Scientist: The target is a DUF6879 domain-containing protein from Pseudonocardiaceae: MTRLHFAIEDFAALFDTVRRSSWRWECQGFYAIDAGELDSWLAGEAVPSTAEDEAWEEYVRGLRAAGIPFERLRVLADPPTDYERWMLAVTDRSLDIGEDVRWVDRSVVARLGDAPAYDYYIFDDDRVLLLEFDDVKNLTGLVLDDGPDVVARHQRWRDIVWPHAVPHVEMVNARK

The starting binder is a nanobody: EVQLVESGGGLVQAGGSLRLSCVASGITGELKIMAWYRQPPGNERDWVATITNKSTNYADSVKGRFTVSRDNAKNTLYLQMNSLEPEDTATYYCWDLEYRIWGQGTLVTVSS

Where do they meet?

Colleague: On the target's first strand, around Leu4 and Phe6, the helix running from Glu9 to Thr17, and a nearby charged patch including Arg19 and Asp126. The nanobody uses all three CDR loops plus framework aromatics, and is numbered sequentially, not by an antibody scheme. All structures here are computed, and each outcome comes from comparing predicted interfaces, with nothing measured.

Scientist: What does the first step, Ile33 to Phe with Arg100 to Gly, do to the binder?

Colleague: Ile33 in CDR1 rests on the target's Phe6, and Arg100 in CDR3 forms a salt bridge with its Asp126. Predicted binding is far weaker, so the starting sequence remains the working design. No reliable pose emerges. Crowding by the ring or loss of the charge pair could be responsible.

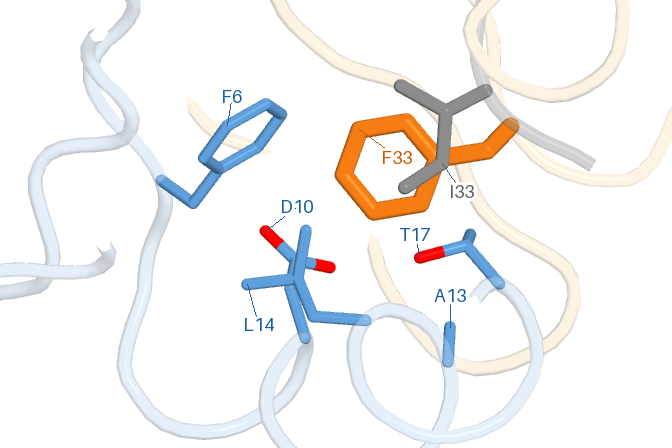
Ile33 to Phe, with the old side chain gray, the new one orange, and target residues including Phe6, Ala13 and Leu14 blue. Only one of the repeated predictions is pictured each time, with dashes for its possible hydrogen bonds; the text counts only contacts that most of the models share.

Scientist: What about Thr52 to Asp?

Colleague: Thr52 in CDR2 touches the target's Phe6 and hydrogen-bonds to its Asp10. This substitution is expected to hurt badly and is dropped. The binder's placement becomes uncertain, plausibly because a hydrogen-bond donor gives way to a carboxylate facing another negative charge.

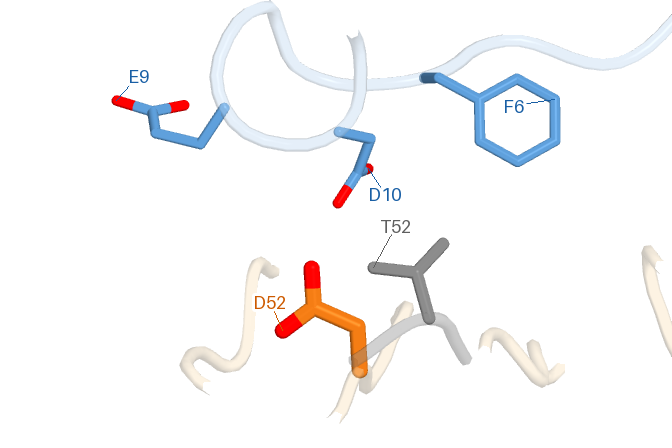
Thr52 to Asp beside the target's Phe6, Glu9 and Asp10.

Scientist: And Trp95 to Tyr?

Colleague: Trp95 in CDR3 lies against the target's Thr2 and Leu4. Predicted binding is about the same, and Trp95 stays. Tyrosine keeps both contacts, while the binder's Leu97 also reaches that leucine, so either aromatic seems adequate.

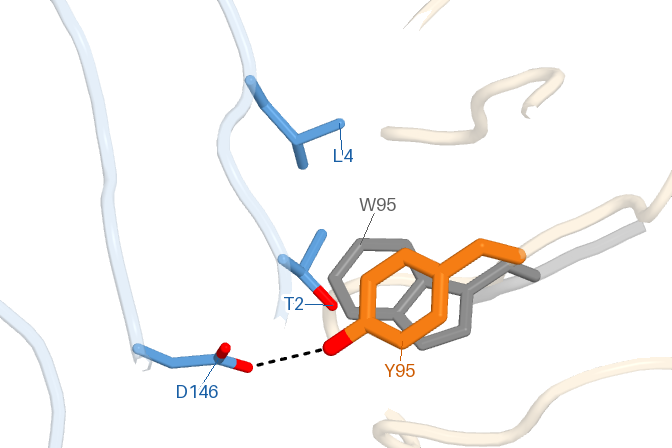
Trp95 to Tyr near the target's Thr2, Leu4 and Asp146.

Scientist: How does Ile33 to Ser with Ala35 to Lys fare?

Colleague: Both are in CDR1, where Ile33 meets the target's Phe6 and Ala35 grazes its Leu4. The pair is expected to hurt greatly and is discarded. There is no dependable pose to inspect, but a hydroxyl and a long charged side chain probably suit this hydrophobic surface poorly.

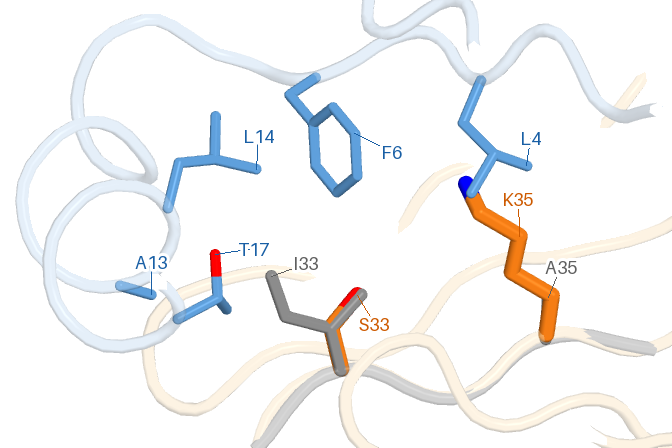
Ile33 to Ser and Ala35 to Lys, overlaid on the earlier pose, with the target's Leu4 and Phe6.

Scientist: Suppose we take Lys32 to Asn and Glu98 to Ser?

Colleague: Lys32 in CDR1 only brushes the target's Asp16, while Glu98 in CDR3 pairs with its Arg19. Predicted binding hardly moves, so neither is kept. Asn32 hydrogen-bonds to the target's Ala13 backbone and touches its Thr17, and the binder's Leu97 and Arg100 add contacts. These gains may offset the lost salt bridge.

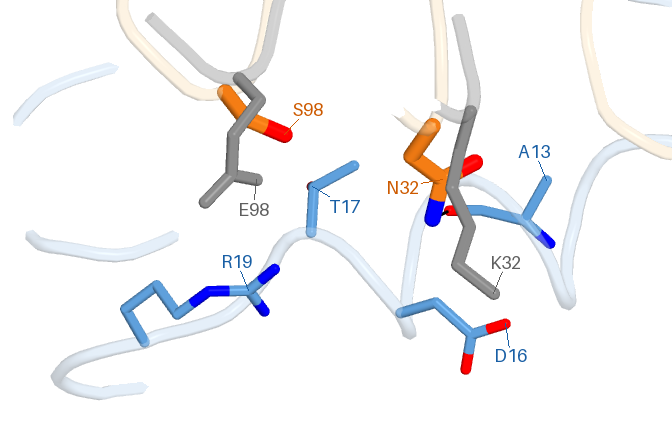
Lys32 to Asn and Glu98 to Ser by the target's Ala13, Asp16, Thr17 and Arg19.

Scientist: What comes of Asn53 to His with Ser55 to Gln?

Colleague: In CDR2, Asn53 scarcely reaches the target's Ala13, and Ser55 hydrogen-bonds to its Asp10. Predicted binding is weaker, and the working design stands. Glutamine may be too long to reproduce serine's bond, though the pose is too uncertain to tell.

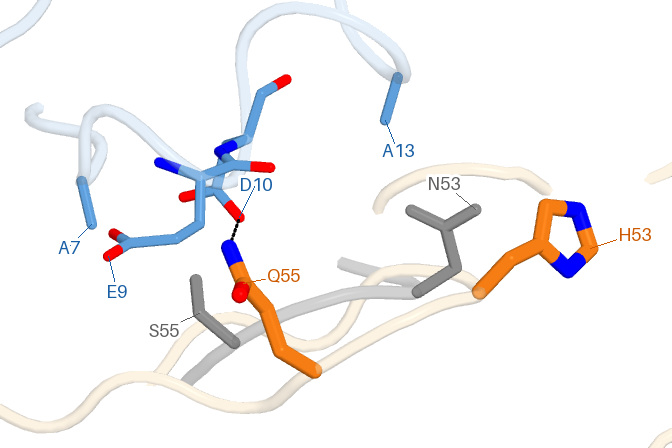
Ser55 to Gln and Asn53 to His near the target's Glu9, Asp10 and Ala13.

Scientist: And Thr52 to Tyr?

Colleague: This replaces the threonine lying against the target's Phe6 and Asp10. It is expected to hurt, so Thr52 remains. The tyrosine instead contacts the target's Ala13 and bonds to its backbone, giving up both original partners. Taken with the aspartate result, that suggests a preference for a small, neutral hydrogen-bond donor.

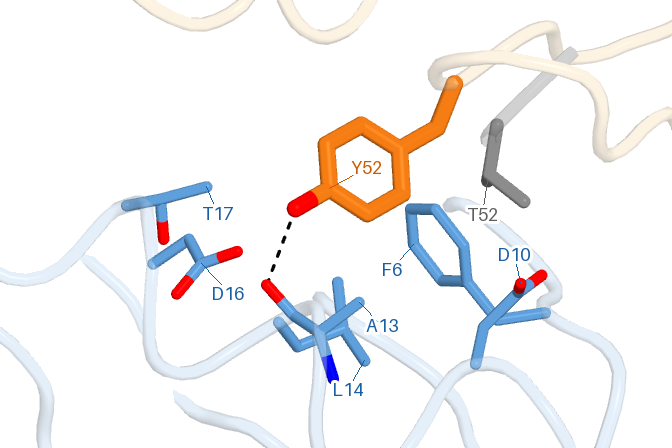
Thr52 to Tyr among the target's Phe6, Asp10 and Ala13.

Scientist: What about Ser55 to Tyr with Asn57 to Tyr?

Colleague: Ser55 bonds to the target's Asp10, and Asn57, also in CDR2, skims its His5, Phe6, Ala7 and Asp10. Predicted binding is far stronger, and this becomes the working design. Tyr57 lies on the target's Phe6 and hydrogen-bonds to both its Ala7 backbone and Asp10, while Tyr55 covers its Ala7 and Glu9. CDR3 gains contacts with the target's Thr17 and Asp146, although the binder's Tyr37 and Trp95 lose some near the target's N terminus. Tyr57 appears to fill a loose spot with both a ring and a hydroxyl, but this step cannot divide the credit.

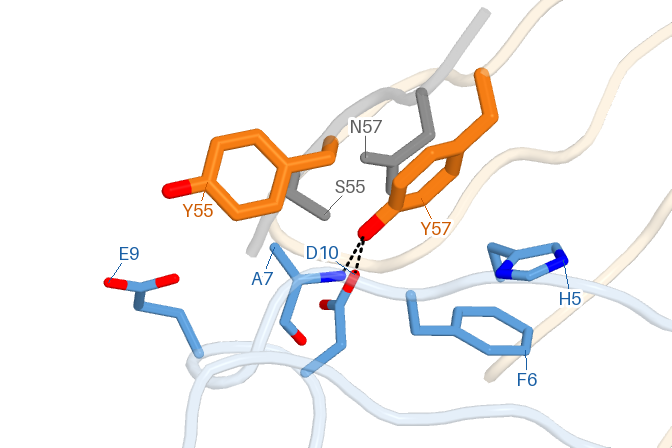
Asn57 to Tyr and Ser55 to Tyr with the target's Phe6, Ala7, Glu9 and Asp10.

Scientist: How about Asn53 to Tyr and Glu98 to Ile?

Colleague: Asn53 lightly touches the target's Asp10 and Ala13. Glu98 contacts its Thr17 and forms the salt bridge with its Arg19. The step is expected to hurt and is set aside. Tyr53 finds no steady partner, and Ile98 keeps only the threonine contact. The binder's Lys54 also leaves the target's Glu9. The lost salt bridge may be less well compensated this time.

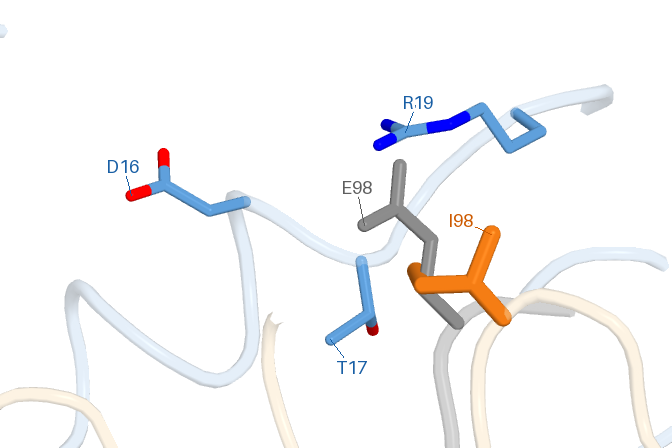
Glu98 to Ile beside the target's Asp16, Thr17 and Arg19.

Scientist: What happens with Tyr99 to Gly and Arg100 to Ile?

Colleague: In CDR3, Tyr99 grazes the target's Arg19, while Arg100 now makes salt bridges with its Asp126 and Asp146. Predicted binding is much weaker, so both residues stay. Gly99 has no stable contact, and Ile100 hardly reaches the target's Asp126. The missing charge pairs are a likely cause, despite a new one between Lys32 and the target's Asp16. Glycine may also loosen the loop.

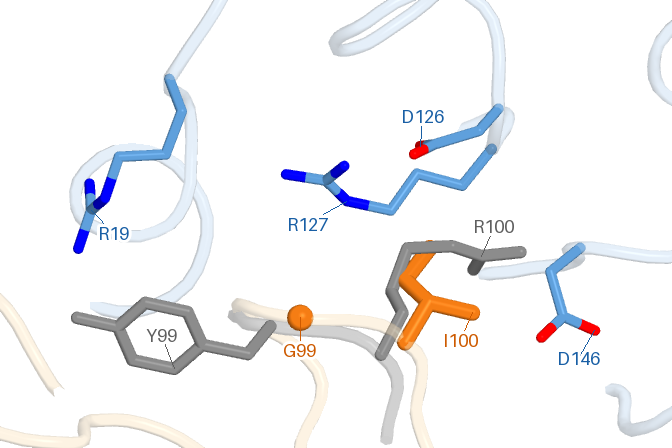
Arg100 to Ile and Tyr99 to Gly near the target's Arg19, Asp126 and Asp146.

Scientist: And Thr52 to Ile with Leu97 to Val?

Colleague: Thr52 still meets the target's Phe6 and Asp10, and Leu97 in CDR3 touches its Thr17 and Leu144. Together they are expected to hurt severely, and the pair is rejected. No trustworthy pose results. Isoleucine lacks threonine's hydroxyl, which could explain it, but the valine's share is unknown.

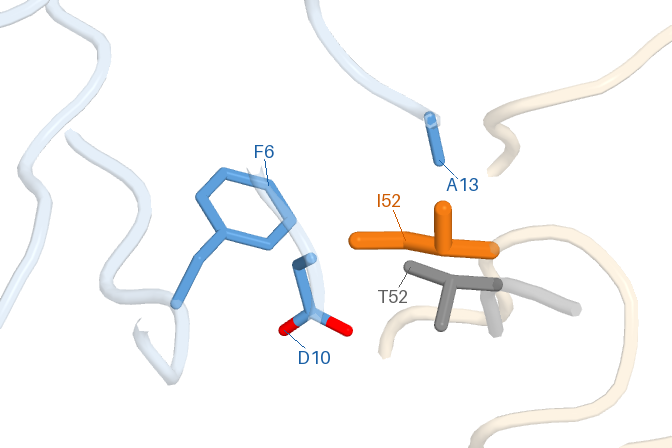
Thr52 to Ile by the target's Phe6, Asp10 and Ala13.

Scientist: What of Tyr57 to Asn with Tyr99 to Leu?

Colleague: Tyr57 engages the target's Phe6, Ala7 and Asp10, whereas Tyr99 just brushes its Arg19. Predicted binding is far weaker, leaving the working design unchanged. The complex is no longer well defined. I suspect position 57, which has more to lose.

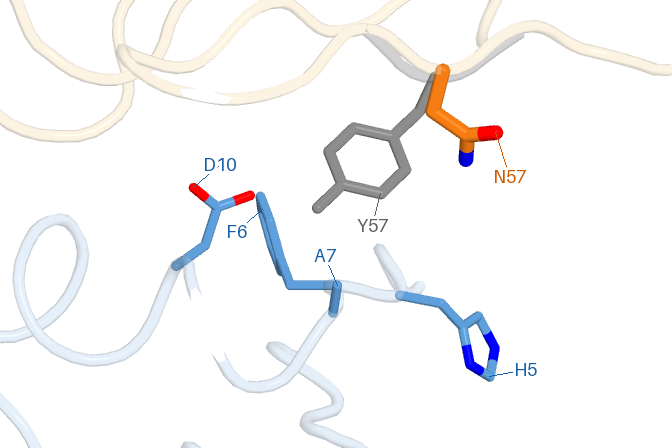
Tyr57 to Asn, overlaid on the earlier pose, with the target's Phe6, Ala7 and Asp10.

Scientist: And Tyr57 to Asn paired with Lys54 to Val?

Colleague: Tyr57 has those same partners, and Lys54 in CDR2 leans on the target's Glu9. This too is expected to hurt greatly and is dropped. Again the placement is unreliable. The shared loss of Tyr57 points to its importance, though removing a positive charge beside a glutamate could contribute.

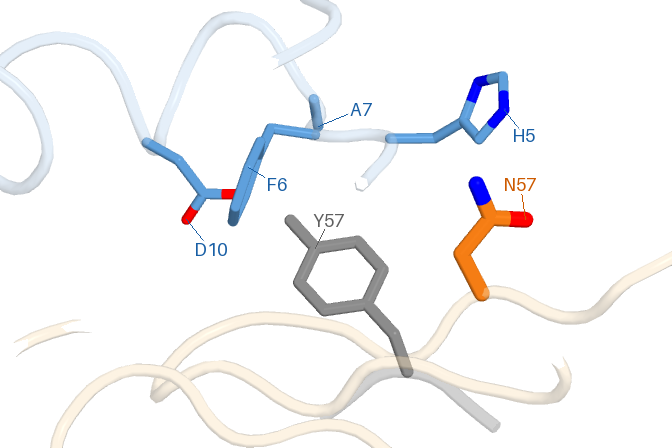
Tyr57 to Asn beside the target's His5, Phe6, Ala7 and Asp10.

Scientist: What does Thr50 to Tyr do?

Colleague: Thr50 in CDR2 touches the target's Phe6. Predicted binding is stronger, and Tyr50 joins the working design. It keeps that contact, adds the target's Leu4 and hydrogen-bonds to its His5 backbone. Lys32 also gains a salt bridge with the target's Asp16. The ring seems to span the strand's hydrophobic side chains while bringing a hydroxyl within reach of the backbone.

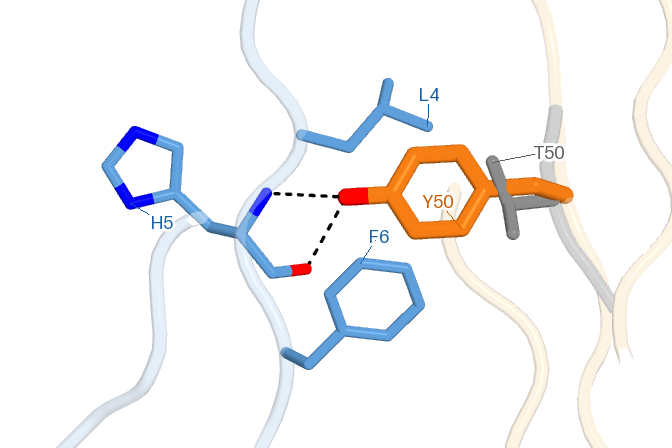
Thr50 to Tyr with the target's Leu4, His5 and Phe6.

Scientist: How do Thr52 to Leu and Tyr57 to Trp fare?

Colleague: Both existing residues contact the target's Phe6 and bond to its Asp10. Replacing them is expected to hurt badly, so they stay. No convincing pose is found. Both replacements are bulkier and lack a hydroxyl, so crowding and lost hydrogen bonds are plausible causes.

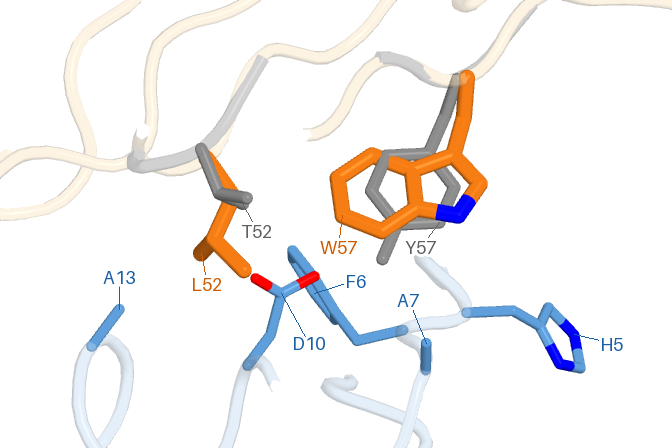
Tyr57 to Trp and Thr52 to Leu, overlaid on the earlier pose, with the target's Phe6, Ala7 and Asp10.

Scientist: And Tyr50 to Gln with Tyr57 to Val?

Colleague: These tyrosines lie against the target's Phe6 and bond to its backbone at His5 and Ala7, respectively. Predicted binding is much weaker, and both are retained. The variant cannot be placed reliably, perhaps because it loses aromatic packing and backbone bonds together.

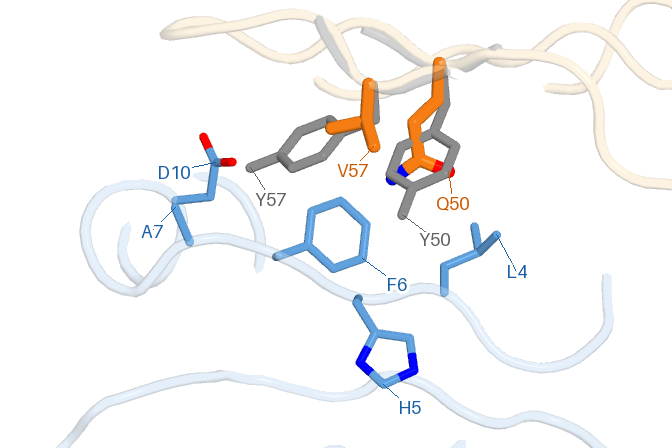
Tyr50 to Gln and Tyr57 to Val, overlaid on the earlier pose, with the target's Leu4, His5, Phe6 and Ala7.

Scientist: What about Tyr55 to Ser with Leu97 to Val?

Colleague: Tyr55 covers the target's Ala7 and Glu9, now hydrogen-bonding to the latter, and Leu97 touches its Met1, Thr17 and Leu144. The step is expected to help, and both substitutions are carried forward. Ser55 regains its bond to the target's Asp10, while Val97 makes only glancing contacts. Ile33 gains the target's Thr17 and Tyr99 its Arg19, although Lys32 loses its salt bridge. The restored bond may matter, but the contacts do not clearly explain the gain. The result does suggest that Tyr55 was dispensable in the tyrosine pair, and that Ile52 was the trouble when Val97 appeared earlier.

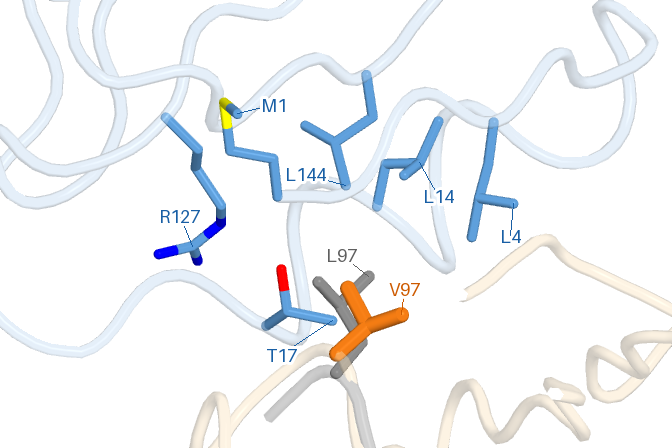
Leu97 to Val among the target's Met1, Leu4, Thr17 and Leu144.

Scientist: Which design is best overall?

Colleague: The one carrying Thr50 to Tyr, Asn57 to Tyr and Leu97 to Val. Its interface is modelled with confidence, and its predicted binding is far stronger than at the start: EVQLVESGGGLVQAGGSLRLSCVASGITGELKIMAWYRQPPGNERDWVAYITNKSTYYADSVKGRFTVSRDNAKNTLYLQMNSLEPEDTATYYCWDVEYRIWGQGTLVTVSS

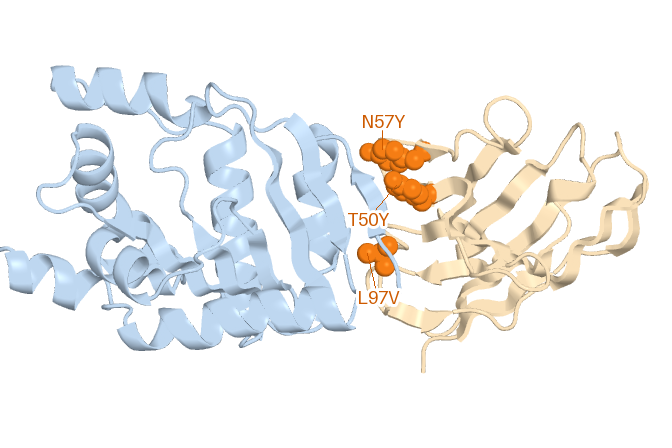
The whole final complex, with the target pale blue, the binder pale orange and side chains that differ from the start as orange spheres.

Scientist: So what does this target want from a binder?

Colleague: The predictions favor hydrophobic cover for the target's Leu4 and Phe6, combined with hydrogen bonds to the neighboring backbone and its Asp10. On the binder, tyrosines at 50 and 57 supply both, supported by small hydroxyl residues at 52 and 55 and by Ile33 and Trp47. In CDR3, they favor a positive Arg100 facing the target's Asp126 and Asp146, accept Trp or Tyr at 95 and tolerate Val at 97. The case for Glu98 is less clear.

They disfavor an acid or a bulky residue at 52. From paired substitutions, and so less certainly, they also argue against replacing Tyr57 or Ile33, putting lysine at 35, or removing the charge at 100.